# Designing a nanobody against an RND transporter

The target is an RND transporter from Burkholderiales, possibly a single domain of it.

Target sequence: MGNMESGEMGKMDHGAMGQQSSSMIPGEVKKIQKDTGKITLKHGPMKDLNMPAMTMVFRVKDPAMLSNIKVGDQVNFMAEKANGALVVTAIEVAK

Starting nanobody (the binder), numbered sequentially along its chain: QVQLQESGGGLVQPGGSLRLSCAASGTDIEDDFMGWYRQAPGKERELVASIDNDGDTSYAESVEGRFTISRDNVKNTLYLQMNSLKPEDTAMYYCRDMITDSWGQGTQVTVSS

A model of the two together, with the target as the first chain:
Amino acid sequence: MGNMESGEMGKMDHGAMGQQSSSMIPGEVKKIQKDTGKITLKHGPMKDLNMPAMTMVFRVKDPAMLSNIKVGDQVNFMAEKANGALVVTAIEVAK
Amino acid sequence: QVQLQESGGGLVQPGGSLRLSCAASGTDIEDDFMGWYRQAPGKERELVASIDNDGDTSYAESVEGRFTISRDNVKNTLYLQMNSLKPEDTAMYYCRDMITDSWGQGTQVTVSS
């Protein structure tokens, strides 16, 4: 599976959360709710939101993102603010 | 224009309780991702509790089990119930609409014996 090695960090769109930092956030999967498209992550600090390391409920942009992830996995993810919540836009199991 | 006004801060003894309120106008807070932040002297402003539009709540580890975020959609008001307060909870507390990046003016909570 490909990481965020793509040119999306280039000239495309400046507005995406984490685009300026070019970093994914580390996290541990604590709960998965496939029926509602939610994932609970114990995540590292998210400085763009003044958020310390904490455990938080996220929505996923595409339910298919949850297919190969299970509770206890160490992941790297990106998220944005949308639709009244935090939404995971990219997630992958850490290698 | 989103406007947020906090109230309910004050001086309280360790082990005590306070309830903070954040009256909102210019948005329906039930549709937004809302949070309570705090800033202690010499520290960065940090999120302590949040609630999304589905009502899912999250808490910083330092306050989990002691603080409860909630909202009253009729009054368009966000709350933070703070129990078992400790001197470490002393800070200026801010309400934030995290979608619009609107902040209240803050309300001071001081926990001292």

Every structure and every verdict on binding here comes from a computed prediction, and none from a measurement.

## The CDR2 and CDR1 loops

What happens when p.Asp54Glu lengthens an acidic side chain in the binder's CDR2? The mutation is predicted to be severely damaging. Like Asp54, the glutamate forms salt bridges with target Lys38 and Arg59. The losses are in the binder's framework, where Tyr37 leaves target Leu49 and Asn50, and Glu46 leaves target Pro52. Accommodating the extra methylene may tilt the nanobody enough to loosen that distant edge.

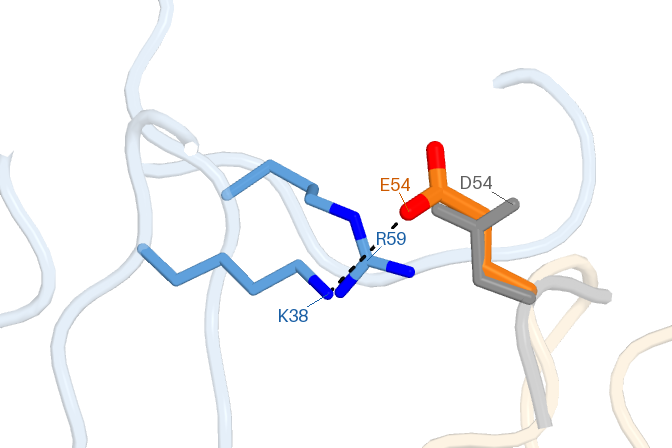
Position 54 in p.Asp54Glu with target Lys38 and Arg59, the old binder laid onto the new pose, shows the old side chain in gray, the new one in orange and target residues in blue. Dashes in these pictures mark polar contacts in a single prediction; the text follows the consensus of the predictions, so the two can differ.

How does a large aromatic ring fare nearby, with p.Asp52Trp? The predicted damage is heavy. Binder Asp52 pairs with target Arg59 and rests against Ala85, whereas the tryptophan variant cannot be placed reliably on the target. The indole may be too big for this spot.

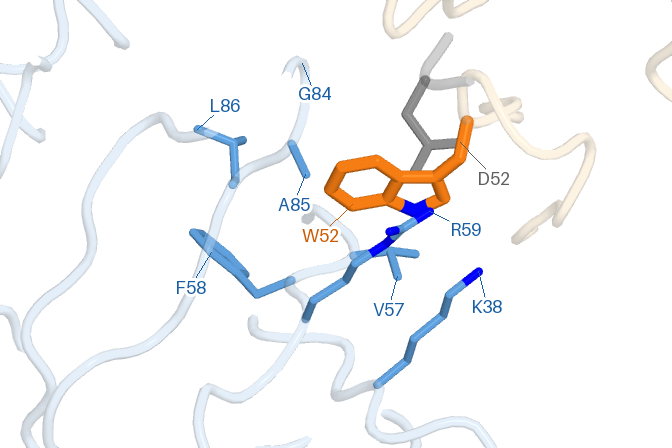
The p.Asp52Trp site is shown with target residues including Arg59, Gly84 and Ala85.

What does one added methyl group do in p.Ser58Thr, further along CDR2? It is predicted to be highly damaging. Binder Ser58 lies against target Met56 and hydrogen-bonds to the backbone of Val57. Threonine keeps the hydroxyl, yet no dependable binding arrangement emerges, which suggests little room for a branch beside this target strand.

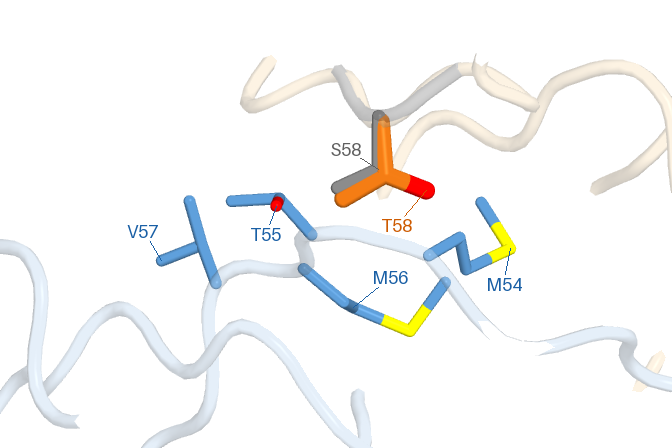
The p.Ser58Thr variant is laid onto the earlier pose beside target Met54 to Val57.

How does the interface respond to p.Phe33Val in CDR1? Substantial damage is predicted. The binder's phenyl ring nestles among target Met56, Gly84, Ala85 and Leu86, while valine only grazes Gly84. The nanobody shifts and finds other contacts, including binder Met98 against target Met56, but binder Tyr37 and Glu46 lose their partners. Valine is probably too short to fill this nonpolar patch.

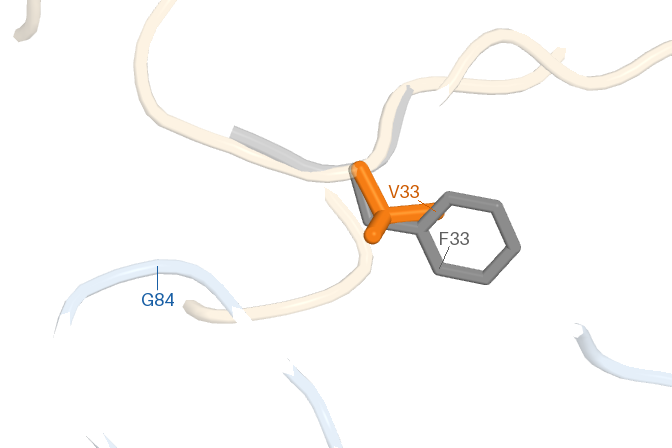
Target Gly84 appears beside p.Phe33Val, with the old binder laid onto the new pose.

What about proline in CDR2, through p.Asp52Pro? This mutation is predicted to be very damaging. The variant has no trustworthy modelled placement to compare with the aspartate's contacts to target Arg59 and Ala85. Proline is compact, but it restricts the backbone and lacks an amide hydrogen, so it may distort the loop.

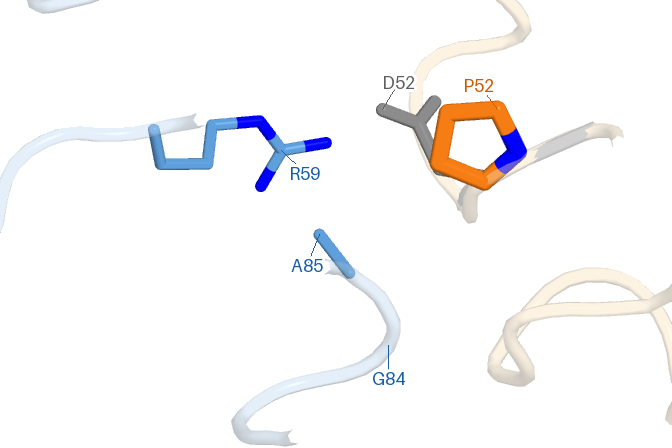
The p.Asp52Pro variant is laid onto the earlier pose near target Arg59, Gly84 and Ala85.

What follows when p.Asp56Phe trades a CDR2 charge for a ring? The trade is predicted to be strongly damaging. Binder Asp56 forms a salt bridge with target Lys38 and touches Val57, while phenylalanine merely leans on Lys38. Nonpolar contact with a lysine appears to be a poor substitute for pairing with its charge.

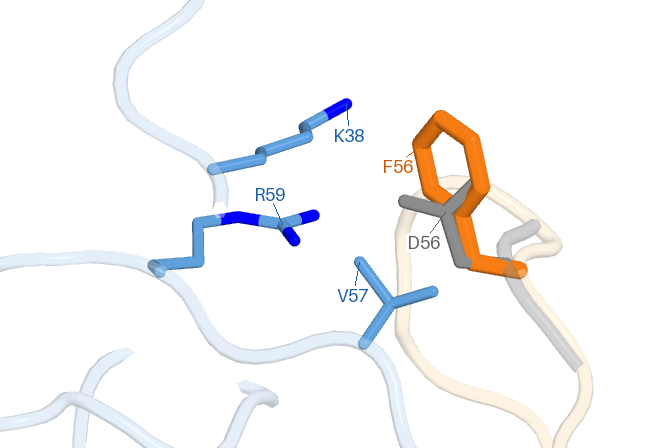
The p.Asp56Phe site is drawn with target Lys38, Val57 and Arg59.

How does a more hydrophobic CDR2 perform, with p.Ser50Ala/p.Asp56Leu/p.Ser58Ile? The combination is predicted to be severely damaging, and its position on the target is uncertain. Binder Ser50 only brushes target Met56 to begin with, but Leu56 removes a partner for target Lys38, and Ile58 adds a branch beside the target strand. Both echo earlier setbacks, although this trial cannot apportion blame.

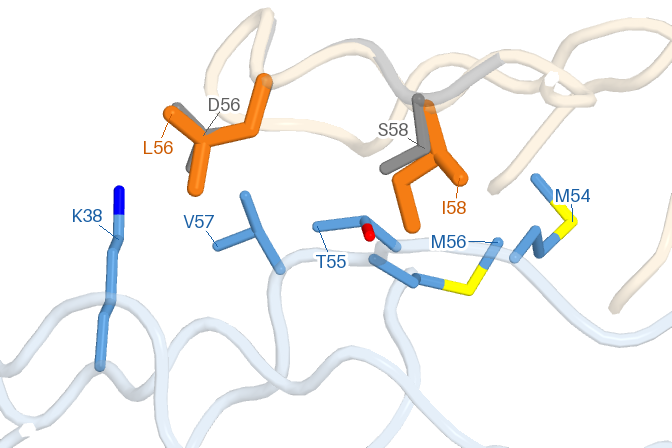
The p.Ser58Ile and p.Asp56Leu sites are laid onto the earlier pose with target Lys38 and Met54 to Val57.

## CDR3 beside target Lys81

What comes of exchanging one nonpolar CDR3 residue for another, in p.Met98Ile? The exchange is predicted to be advantageous, and it is carried forward in the best design so far. The backbone of binder residue 98 hydrogen-bonds to target Lys81 either way. The gains are among its neighbours: binder Phe33 now reaches target Met51, and binder Arg96 bonds to the backbone of target Leu49. The stiffer, branched isoleucine may help settle these side chains against the target.

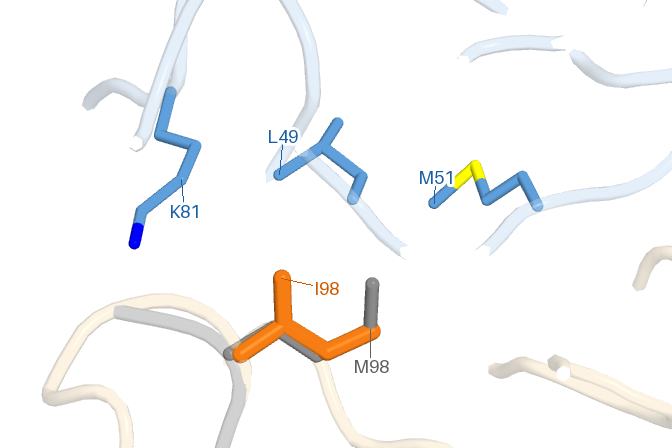
The p.Met98Ile site is shown with target Leu49, Met51 and Lys81.

## CDR2 along target residues 55 to 59

With Ile98 in place, what does p.Asp54Trp do? It is predicted to be deeply damaging. Tryptophan still lies against target Arg59 but cannot make the aspartate's salt bridges to Lys38 and Arg59. Binder Asp52 and Asn53 also lose their polar bonds to Arg59. Given the glutamate result, position 54 seems to need both a negative charge and a short reach.

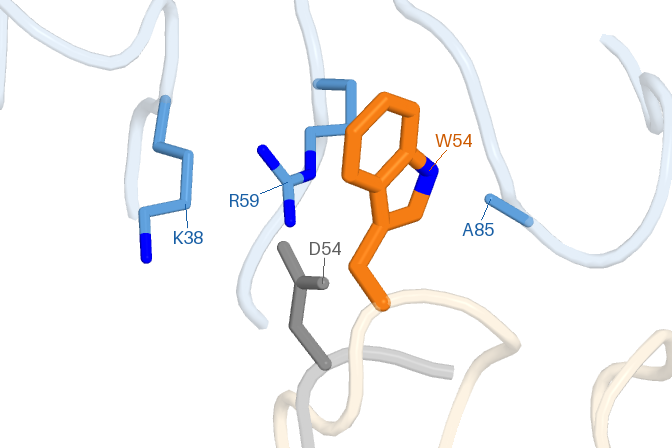
Target Lys38, Arg59 and Ala85 are drawn around p.Asp54Trp.

What is the effect of an aromatic side chain at binder position 58, in p.Ser58Tyr? A large, damaging effect is predicted. Serine sits against target Met56, whereas the tyrosine variant yields no credible docked structure. As with threonine, crowding is the likely cause.

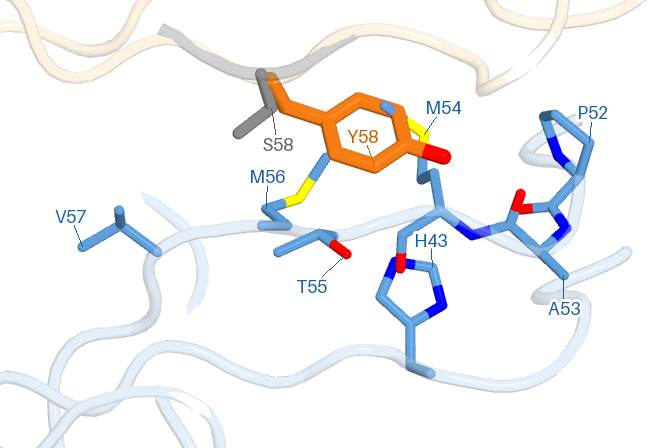
The p.Ser58Tyr variant is laid onto the earlier pose near target His43 and Pro52 to Val57.

How do changes across CDR1 and CDR2 combine in p.Asp31Tyr/p.Asn53Arg/p.Ser58Thr? Together they are predicted to be highly damaging. Binder residue 31 skims target Gly84 before and after. Asn53 hydrogen-bonds to target Arg59 and the backbones of Asn83 and Gly84, but arginine keeps only the Asn83 bond and brings positive charge close to Arg59. Binder Thr58 loses the contact with target Met56, and binder Glu61 parts from target Lys42. Repulsion and crowding could both contribute.

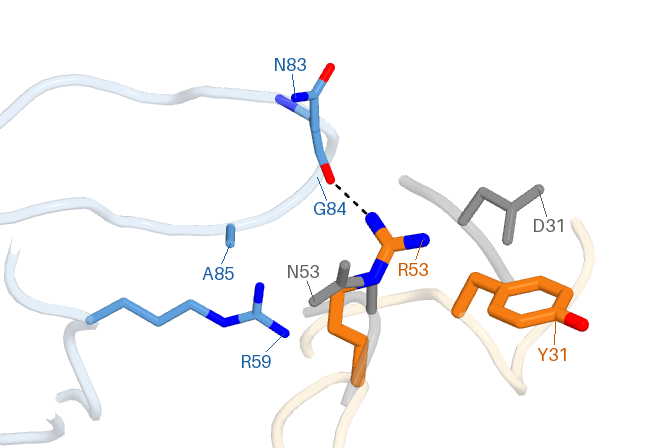
The p.Asn53Arg and p.Asp31Tyr sites appear with target Arg59, Asn83, Gly84 and Ala85.

What does p.Asn53His do on its own? It is predicted to be damaging, though less so than the preceding combination. Histidine preserves the binder's contacts with target Asn83 and Gly84 but gives up the hydrogen bond to Arg59. Its ring may be badly shaped for bridging the arginine and that turn.

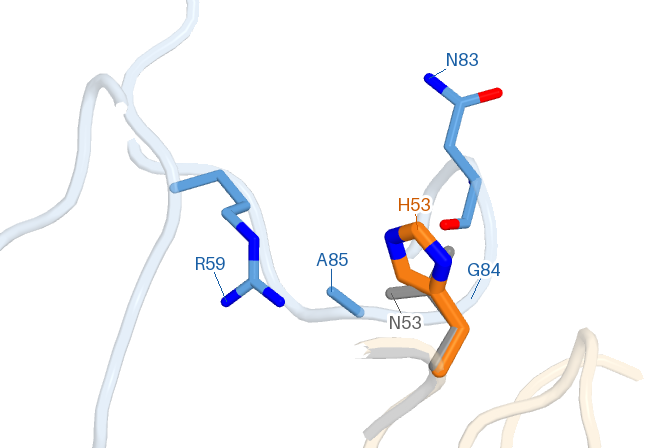
The p.Asn53His site is shown beside target Arg59, Asn83, Gly84 and Ala85.

## The loops around target residues 81 to 85

Where does reworking CDR3 with p.Ile98Val/p.Ile99Phe/p.Asp101Leu lead? The set is predicted to be strongly damaging. Binder Phe99 spreads over target Lys81, Gly84 and Ala85, where isoleucine meets only Gly84. However, Val98 lacks the backbone bond to Lys81 and just grazes target Met51, while Leu101 loses even the aspartate's faint contact with Lys81. Binder Phe33 also leaves target Ala85, and binder Tyr37 leaves target Leu49 and Asn50. The wider contact at one position apparently cannot offset these losses.

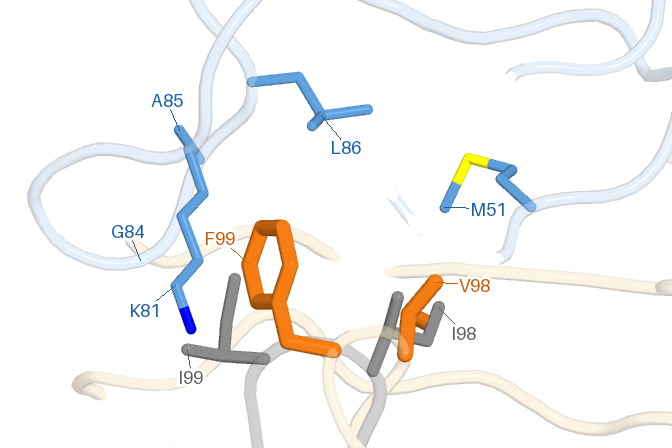
The p.Ile99Phe and p.Ile98Val sites are drawn with target Met51, Lys81 and Gly84 to Leu86, the old binder laid onto the new pose.

What results from p.Asn53Ser/p.Asp56Glu/p.Ile99Met, spanning CDR2 and CDR3? This combination is predicted to be advantageous, and all three mutations join Ile98 in the best design so far. Binder Ser53 retains the asparagine's contacts and adds a side-chain hydrogen bond to the backbone of target Gly84. Binder Glu56 keeps the salt bridge to target Lys38 and the contact with Val57. Flexible Met99 extends the binder's reach from target Gly84 to Lys81 and Ala82.

There are costs: binder Phe33 leaves target Met56, binder Asp52 loses its salt bridge to target Arg59, and binder Asp54 no longer presses against that arginine. A closer fit around the turn may outweigh them, but no single mutation can be credited.

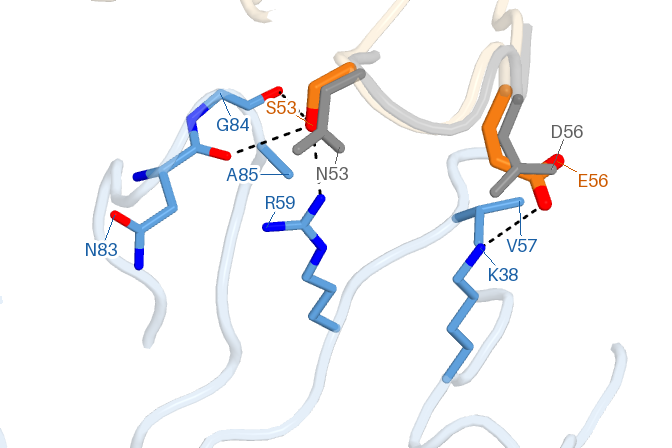
The p.Asn53Ser and p.Asp56Glu sites are shown with target Lys38, Val57, Arg59 and Asn83 to Ala85.

How does a polar side chain fare in CDR3, with p.Ile98Gln? It is predicted to be very damaging. The backbone bond to target Lys81 survives, but the nanobody moves, separating binder Phe33 from target Met51 and binder Tyr37 from target Leu49 and Asn50. This supports the idea that isoleucine's nonpolar shape steadies the surrounding interface.

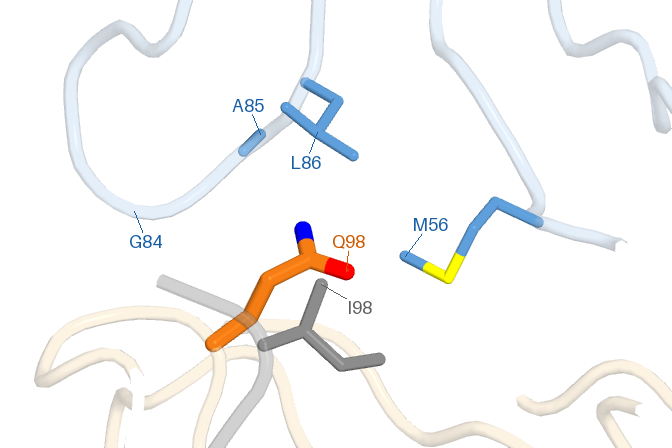
Target Met56 and Gly84 to Leu86 appear beside p.Ile98Gln, with the old binder laid onto the new pose.

## The surface around target Met51 and Met56

What happens with p.Phe33Tyr/p.Ser50Asp/p.Ser58Gly in CDR1 and CDR2? Severe damage is predicted, and the complex cannot be modelled with confidence. Tyr33 adds a hydroxyl to the ring that touches target Met51, Gly84, Ala85 and Leu86, and Asp50 introduces a charge where serine brushes target Met56. Gly58 removes a side chain that meets Met56 and, in this design, bonds to the backbone of target Thr55. Buried polar groups or a looser loop might be responsible.

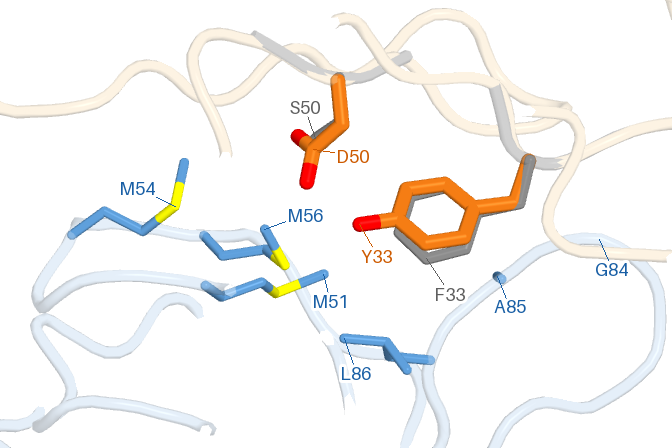
The p.Phe33Tyr and p.Ser50Asp sites are laid onto the earlier pose near target Met51, Met54, Met56 and Gly84 to Leu86.

What does removing just the hydroxyl do, in p.Ser58Ala? The mutation is predicted to be advantageous and becomes part of the best design so far. Binder Ala58 gives up the hydrogen bond to target Thr55 while staying against Met56. Alongside the threonine and tyrosine results, this suggests that a small, snug side chain matters more here than a hydrogen bond.

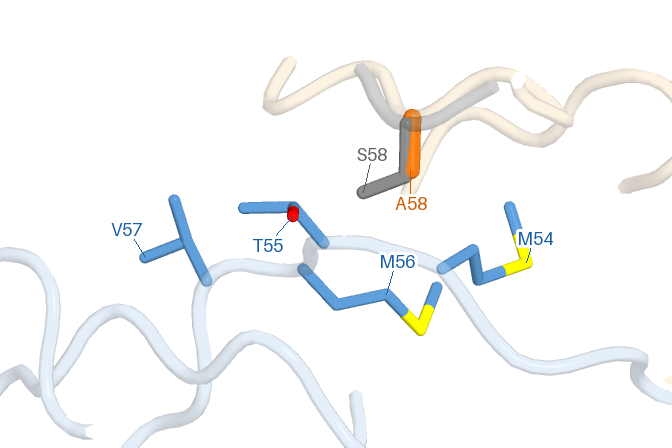
The p.Ser58Ala site is drawn against target Met54, Thr55, Met56 and Val57.

How does that design respond to p.Phe33Tyr/p.Ser50Gln/p.Ser53Ala? The mutations are predicted to be heavily damaging, leaving no reliable docked arrangement. Binder Tyr33 and Gln50 bring extra bulk and polarity toward the target's methionines, while Ala53 lacks the hydroxyl that bonds to target Arg59, Asn83 and Gly84. Because tyrosine at position 33 appears only in combinations, its own effect remains unknown.

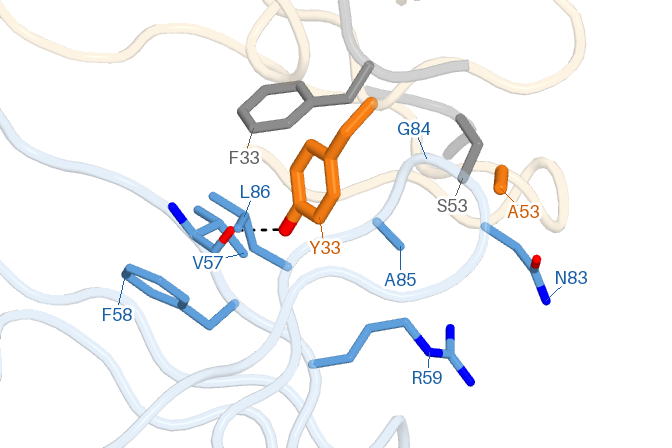
The p.Phe33Tyr and p.Ser53Ala sites are shown with target Val57 to Arg59 and Asn83 to Leu86.

## The interface as a whole

The best design overall carries p.Asn53Ser/p.Asp56Glu/p.Ser58Ala/p.Met98Ile/p.Ile99Met. It is predicted to bind far better than the starting nanobody, and its interface is modelled with confidence.

Its sequence is: QVQLQESGGGLVQPGGSLRLSCAASGTDIEDDFMGWYRQAPGKERELVASIDSDGETAYAESVEGRFTISRDNVKNTLYLQMNSLKPEDTAMYYCRDIMTDSWGQGTQVTVSS

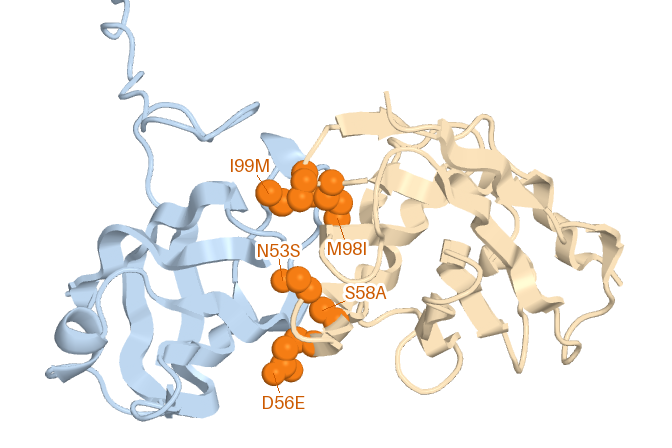
The whole final complex shows the target in pale blue, the binder in pale orange and the side chains that differ from the start as orange spheres.

Opposite target Lys38 and Arg59, the predictions favor acidic binder residues: aspartate specifically at 54, and glutamate or aspartate at 56. They favor a small hydrogen-bonding residue at 53 to link Arg59 with the Asn83–Gly84 turn, and they retain Asp52 beside target Ala85.

On the nonpolar surface, the predictions favor binder Phe33 against target Met51, Gly84 and Leu86, and a compact Ala58 against target Met56. In CDR3 they favor Ile98, with Met99 along the turn as part of a successful combination and Asp101 paired with target Lys81. Binder Tyr37, Glu46, Leu47 and Arg96 hold target residues 49 to 54, and several poorly predicted variants lose part of that edge.

The predictions argue against bulky rings at binder positions 52, 53, 54, 56 and 58, proline at 52, branching at 58, valine at 33 and glutamine at 98. They favor modest changes that improve the local fit while keeping the charged and nonpolar regions seated together.